Q: How does a small helical protein grip a surface that mixes exposed aromatic rings with bare backbone and charged side chains? That is the problem at this site on a PadR family transcriptional regulator from Streptomyces.

The target: MTVRIPRKTRRIIMALHNAQRPLTGGDLCRITCHWPGTVYPALEQLERAGWIEKRPTPKSIHGYQLTDRGRQHAGLPARGGGPLEKAGD

The starting binder, 92 residues long: MSYREKFYRARDYLEPAEREFKRGGADLRQLRRSLEAAERLLRSIEEARERNKGSAGYEEKERTYQELAASIPEMRRRVRRLLREVRAAEAQ

Predicted starting complex, target first:
Amino acid sequence: MTVRIPRKTRRIIMALHNAQRPLTGGDLCRITCHWPGTVYPALEQLERAGWIEKRPTPKSIHGYQLTDRGRQHAGLPARGGGPLEKAGD
Amino acid sequence: MSYREKFYRARDYLEPAEREFKRGGADLRQLRRSLEAAERLLRSIEEARERNKGSAGYEEKERTYQELAASIPEMRRRVRRLLREVRAAEAQ
């Protein structure tokens, strides 16, 4: 049974699912057209649940990506073809 | 939360508020709340820097702070200026 997910949170999950790289909180605000006051609390909830994880970058700006647990709970396909964003890619 | 994360999160609160204020017709309470959040984040960088003095890892954290050092005061001025304008408009 799929967990019921608020519309605003679903938009964040879909943005992360569709991205080919980790996205920052700022990226998510721009992509979802939501205020940071909506986006950041949702990210905190998703992180506490283990549905997303932070990904450090060489430029010292953390991004977010879905975990396999997050995809499973959101009713999304498991990763096909390999991990998101590889070194040298 | 690291100094960098606090700084960039403050920027995320500030920039949309700047755009919406210039556009006009914005929800002034929303703008004020966003700017207050940015101000709190920027203030917390300085508070964390003071707490970290003399602690293990201080030199590494201080290098991070110095990378942001010119940008922090500029952003605080932008936040304070816009917050004054929004509060003044809100009072009308």

A: It has to cover the rings while giving any buried polar group a partner. Here the binder's first helix runs past target Trp35, Pro36, Gly37 and Tyr40, and its second helix also reaches Trp35. Every structure and outcome we discuss is computed, not measured. Each trial makes swaps in the binder and is compared with the baseline, the best design so far.

Q: The first trial is Tyr8Lys/Ser34Val. Tyr8 rests on target Ile61, and Ser34 grazes target Trp35. Does the binder attach better?

A: No, it is predicted to attach far less well. No reliable pose emerges, so neither swap can be singled out.

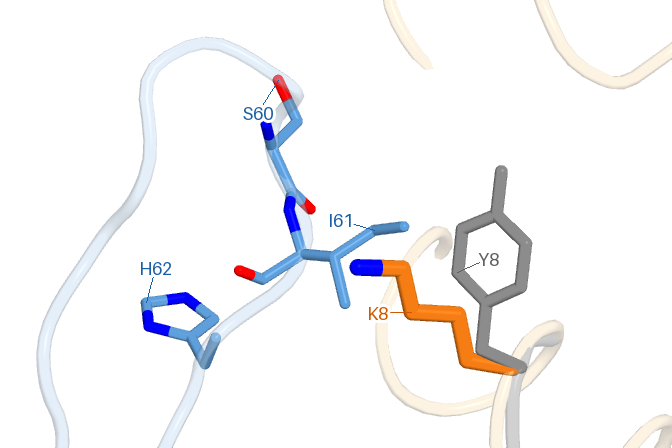
Tyr8Lys, laid onto the earlier pose, near target Ser60, Ile61 and His62, with old side chains gray, new ones orange and target residues blue. Here and below, any dashes link polar atoms that lie close in one sampled model; some don't hold up in repeat predictions, and the text doesn't count them.

Q: In Arg4Lys/Ala17Leu, Arg4 has no steady contact and Ala17 just brushes target Trp35. Should this bind worse?

A: Yes, far worse in the prediction, with no dependable placement. Leucine may be too bulky beside Trp35, but that is an inference.

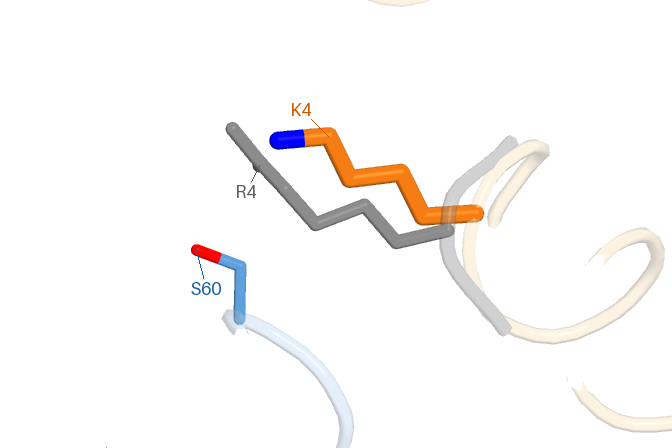
Arg4Lys beside target Ser60.

Q: Take Phe21Tyr/Gln30Phe/Glu74Ala. Of these, only Gln30, on the second helix, has a steady contact, with target Trp35. Tighter or looser?

A: Looser, as modelled. Phe30 still lies against Trp35, the other two stay clear, and binder Asp12 stops packing on target Tyr40. The contacts don't reveal which swap is responsible.

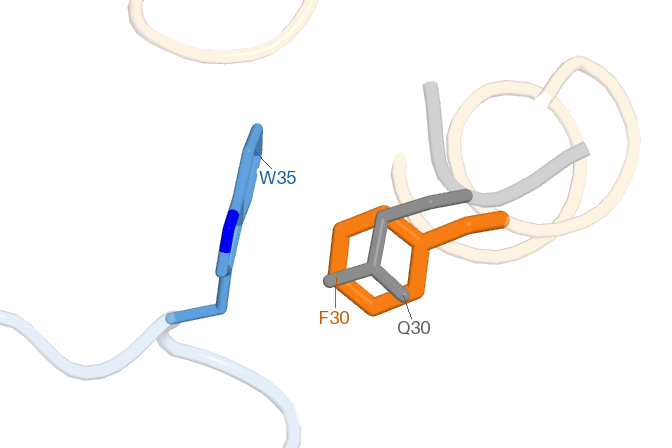
Gln30Phe beside target Trp35.

Q: Binder Asp12 hydrogen-bonds to the target's Gly26 backbone and to Tyr40, while Tyr13 covers target Pro36 and Gly37. True or false: Asp12Leu/Tyr13Ile weakens binding.

A: True, it is predicted to be much weaker, and the pose is uncertain. Leucine cannot make those hydrogen bonds, and isoleucine lacks a flat ring to lay over the backbone. Either could matter.

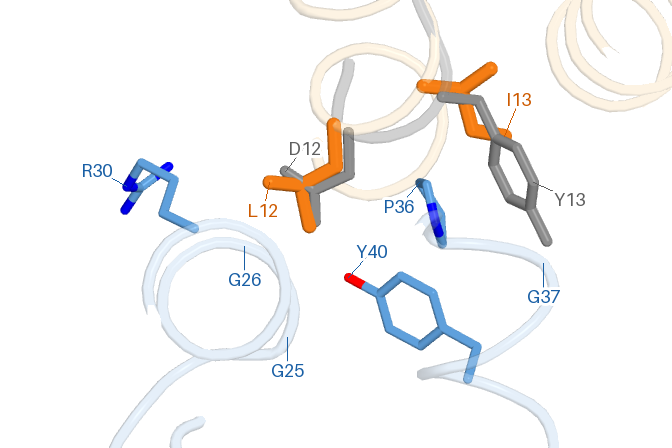
Asp12Leu/Tyr13Ile, laid onto the earlier pose, near target Gly26, Pro36, Gly37 and Tyr40.

Q: Arg9 leans on target Tyr40 and forms a salt bridge with target Glu44, and Ser34 skims Trp35. Does Arg9Ile/Ser34Leu improve attachment?

A: No, computed attachment is far poorer, without a trustworthy pose. Isoleucine cannot keep the salt bridge, but leucine might also crowd Trp35, so the cause stays open.

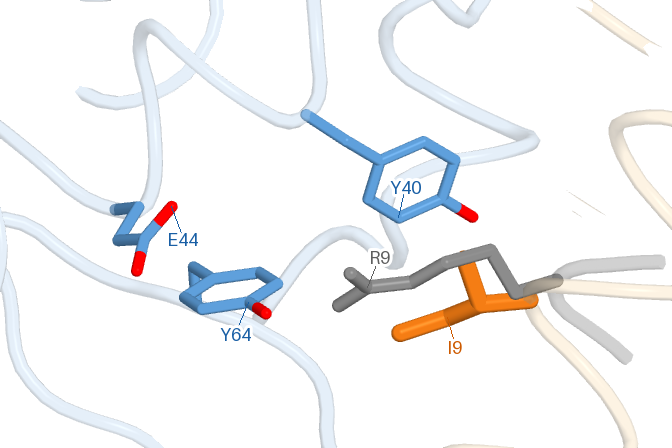
Arg9Ile near target Tyr40, Glu44 and Tyr64.

Q: Pro16, in the first helix, sits against target Trp35. Should Pro16Phe bind worse?

A: No, it is expected to bind better, and it becomes the baseline. Phe16 reaches target Cys29, His34, Trp35 and Pro36, and binder Ser34 now packs on Trp35. The large ring probably fills space that proline leaves empty, and it restores a backbone NH to the helix.

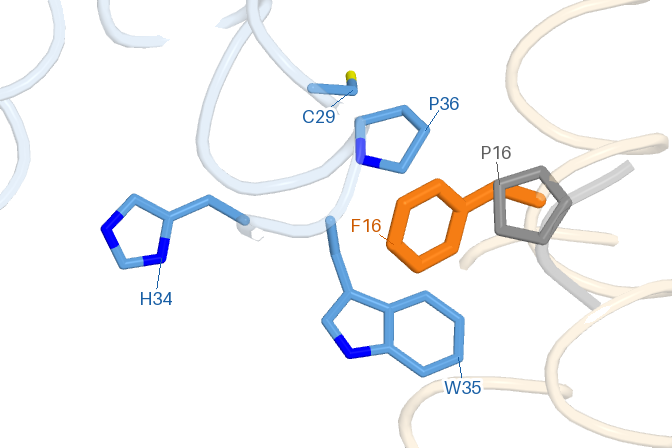
Pro16Phe among target Cys29, His34, Trp35 and Pro36.

Q: In this baseline, Tyr13 touches target Pro36, Gly37 and Tyr40, and Gln30 both packs on and hydrogen-bonds to Trp35. Is Tyr13Phe/Gln30Phe tighter or looser?

A: The prediction is looser. Phe13 trades Tyr40 for Trp35, which Phe30 hardly reaches. Binder Glu20 and Leu31 lose Trp35, and Phe16 loses target His34. Both swaps remove polar groups, and the fit around the tryptophan may suffer from either.

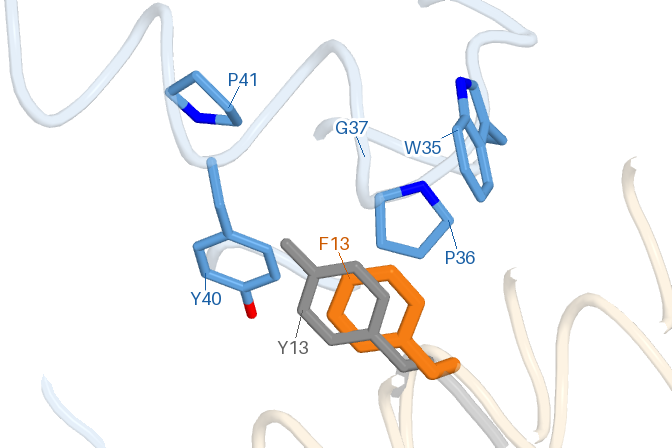
Tyr13Phe near target Trp35, Pro36, Gly37 and Tyr40.

Q: Glu5, early in the first helix, forms a salt bridge with target Lys54. True or false: Glu5Leu makes a weaker binder.

A: True, far weaker by computation. Leu5 touches target His62 instead, which apparently does not repay the lost charge pair.

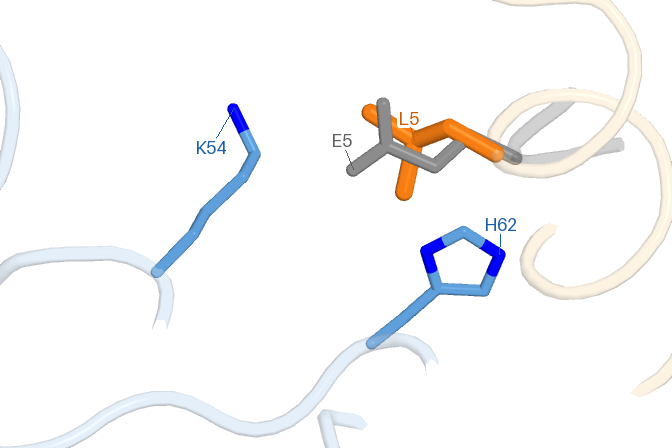
Glu5Leu near target Lys54 and His62.

Q: Arg4 now rests on target Ser60. Does Arg4Asn attach better?

A: No, predicted attachment is about the same, and the baseline stays. Asn4 only brushes the target loop from Lys59 to Ile61, suggesting that the arginine contributes little.

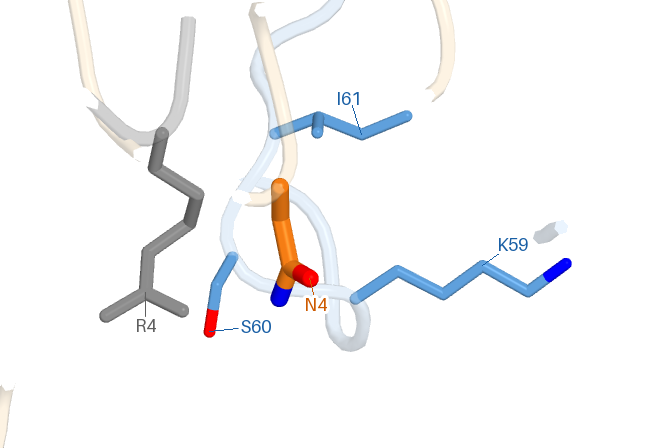
Arg4Asn near target Lys59, Ser60 and Ile61.

Q: Arg9 still meets target Tyr40 and Glu44, and Gln30 still hydrogen-bonds to Trp35. Should Arg9Met/Gln30Met bind worse?

A: No, it is modelled as about equal, so the baseline holds. The methionines keep the packing on Tyr40 and Trp35 without the polar links. Binder Tyr13 gains a hydrogen bond to the target's Pro36 backbone, while Phe16 loses His34 and both Glu20 and Leu31 lose Trp35. The Glu44 salt bridge seems dispensable, at least in this combination.

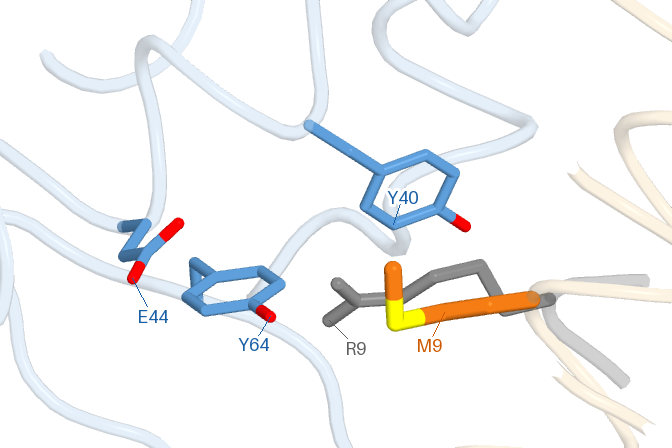
Arg9Met near target Tyr40, Glu44 and Tyr64.

Q: For Tyr8Phe/Ser34Gly/Asn52Asp, Tyr8 lies on target Ile61, Ser34 lies on Trp35, and Asn52 has no steady contact. Tighter or looser?

A: Looser is the prediction. Phe8 keeps Ile61, Gly34 scarcely meets Trp35, and Asp52 stays away. Binder Phe16 loses target His34, but these small shifts don't identify a cause.

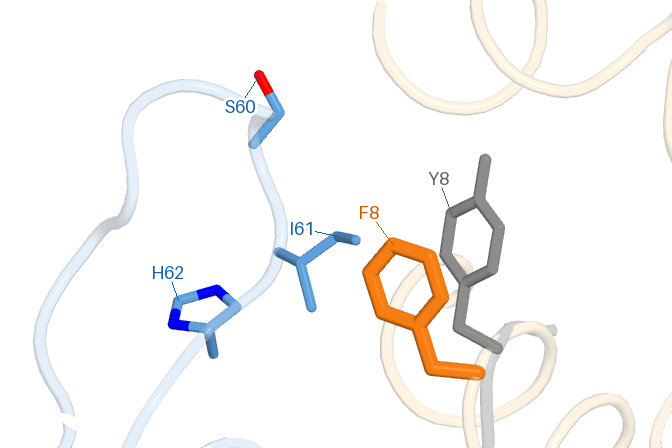
Tyr8Phe near target Ser60, Ile61 and His62.

Q: Glu5 pairs with target Lys54, Arg9 meets Tyr40 and Glu44, and Ser34 touches Trp35. True or false: Glu5Phe/Arg9Val/Ser34Gly weakens binding.

A: False, predicted binding is far stronger, and this is the new baseline. Both salt bridges go. Phe5 packs on target Tyr40 and His62, Val9 also packs on Tyr40, and Gly34 only grazes Trp35.

The neighbours shift too. Binder Asp12 gains target Pro36, which Phe16 lets go. Tyr13 gives up packing on Gly37 and Tyr40, but meets Trp35 and hydrogen-bonds to the Gly37 backbone. A ring and a compact side chain may together cover Tyr40 well, which Leu5 beside Arg9 does not, though no single swap can take the credit.

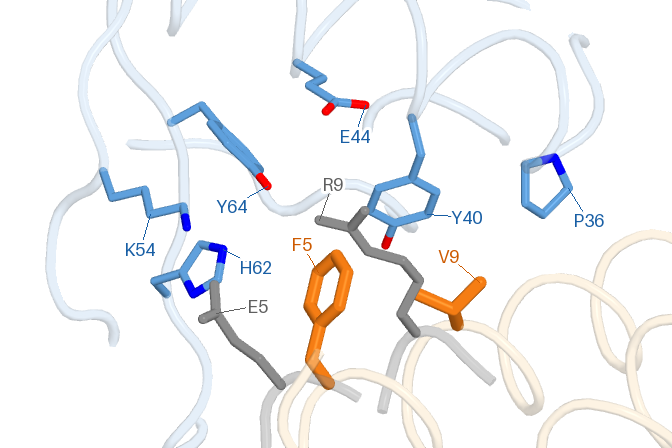
Glu5Phe/Arg9Val near target Tyr40, Glu44, Lys54 and His62.

Q: With Phe5 against target Tyr40 and His62, does Phe5His attach better?

A: No, about as before in the prediction, so Phe5 stays. His5 keeps Tyr40 and loses His62. A flat ring against Tyr40 may matter more than how greasy that ring is.

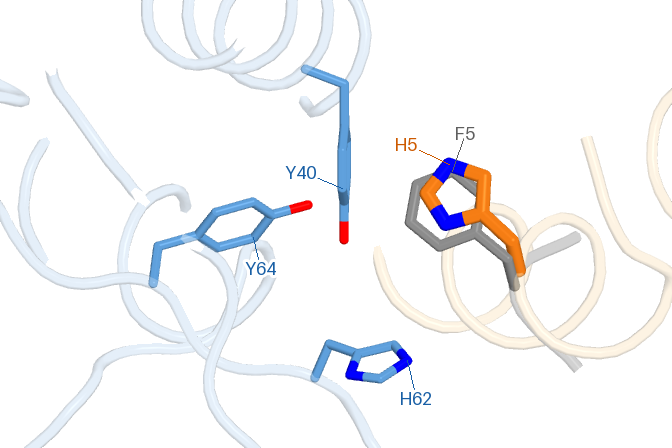
Phe5His near target Tyr40, His62 and Tyr64.

Q: Tyr8 lies against target Ile61, and Ala17 now packs on Trp35. Should Tyr8Glu/Ala17Gly bind worse?

A: No, it is computed to bind better and becomes the baseline. Glu8 hydrogen-bonds to target Ser60, Gly17 hardly touches Trp35, and binder Phe16 picks up contact with Cys29. The gain could come from the polar link to the loop, from extra room for the tryptophan, or both.

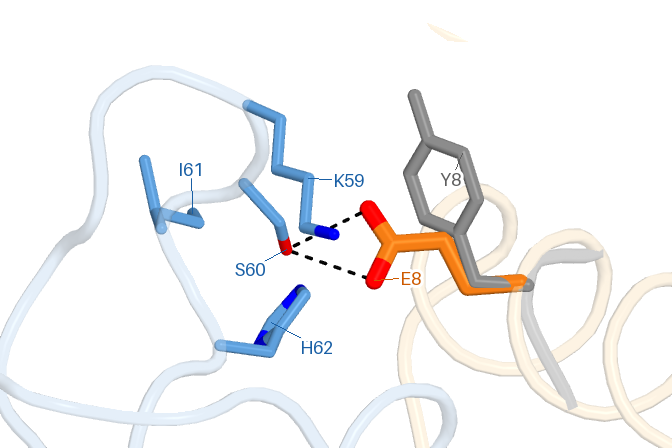
Tyr8Glu near target Lys59, Ser60, Ile61 and His62.

Q: Asp12 hydrogen-bonds to the target's Gly26 backbone and Tyr40, and packs on Gly26 and Pro36. Is Asp12Leu alone tighter or looser?

A: Much looser, as predicted. Leu12 touches Gly26 and Tyr40 but makes neither hydrogen bond. Binder Glu8 slips from Ser60 to Ile61, and Arg19 loses its contact with target Arg30, which forms a salt bridge with binder Glu15. Leucine is close to aspartate in shape, so the likely cost is covering polar groups without giving them a partner.

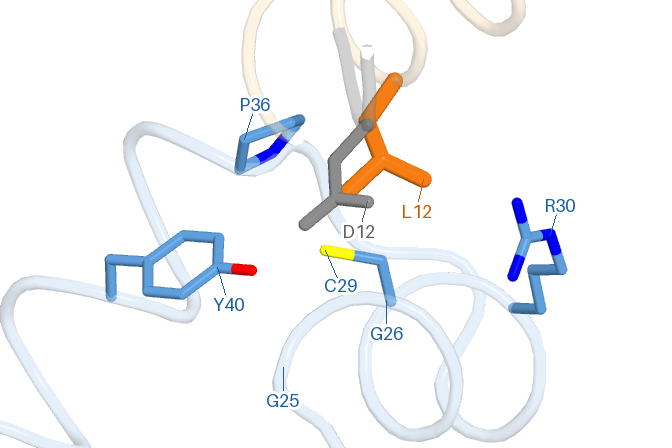
Asp12Leu near target Gly26, Arg30, Pro36 and Tyr40.

Q: Phe5 packs on target Tyr40 and His62, and Asp12 bridges Gly26 and Tyr40. True or false: Phe5Tyr/Asp12Glu weakens binding.

A: True, modelled binding is far weaker. Tyr5 leaves Tyr40, packs on target Lys54 and His62, and hydrogen-bonds to Tyr64. Glu12 touches Gly26 and Tyr40 but loses both hydrogen bonds, while binder Phe16 trades target Cys33 for Pro36. Glutamate may be too long for the spot despite having the same charge, although the move at position 5 could also contribute.

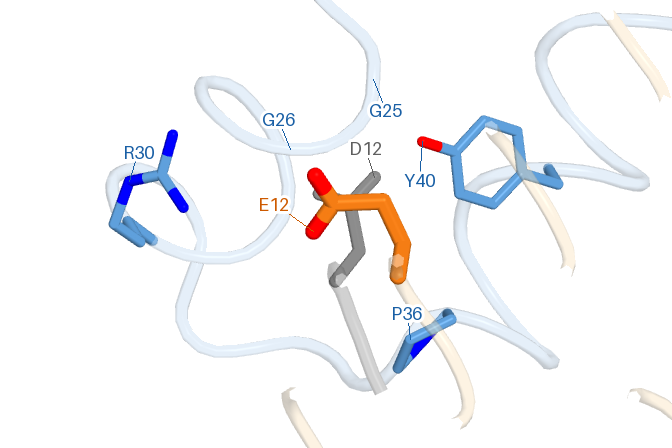
Asp12Glu near target Gly26, Arg30, Pro36 and Tyr40.

Q: Which design comes out best overall?

A: The one carrying Glu5Phe/Tyr8Glu/Arg9Val/Pro16Phe/Ala17Gly/Ser34Gly. It is predicted to bind far better than the start, with a confidently modelled interface.

Its sequence: MSYRFKFEVARDYLEFGEREFKRGGADLRQLRRGLEAAERLLRSIEEARERNKGSAGYEEKERTYQELAASIPEMRRRVRRLLREVRAAEAQ

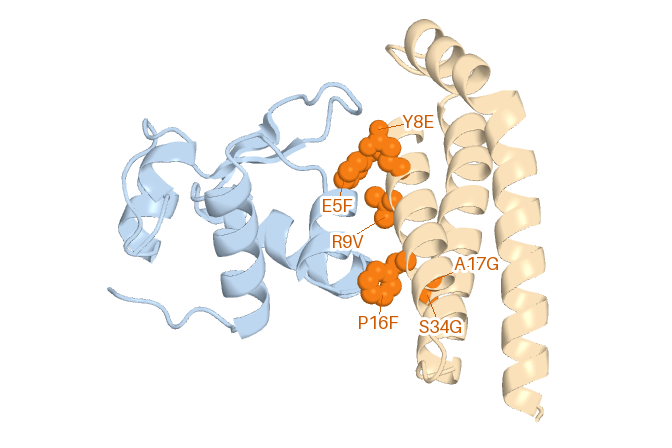
The whole final complex, with the target pale blue, the binder pale orange and the side chains that differ from the start as orange spheres.

Q: What does this target want from a binder?

A: The predictions favor one helix carrying aromatic side chains on either side of a short polar anchor. That anchor is binder Asp12, hydrogen-bonded to the target's Gly26 backbone and Tyr40. Phe16 supplies a large ring against target Cys29, Cys33, His34 and Trp35, and is the one gain traced to a single swap. Tyr13 covers Trp35 and Pro36 while hydrogen-bonding to the Gly37 backbone.

Around target Tyr40, they favor phenylalanine or histidine at binder position 5, together with valine at 9, over the original salt bridges. The best design also offers Glu8 to target Ser60, and sets Gln30 and Leu31 against Trp35, with glycines at 17 and 34. The evidence for Glu8, Val9 and the glycines comes only from combined swaps.

The predictions argue against replacing Asp12, and against trading Glu5 for leucine alone. Less certainly, they discourage removing Tyr13, putting phenylalanine at 30, or adding bulk at 17 and 34 beside the target's tryptophan.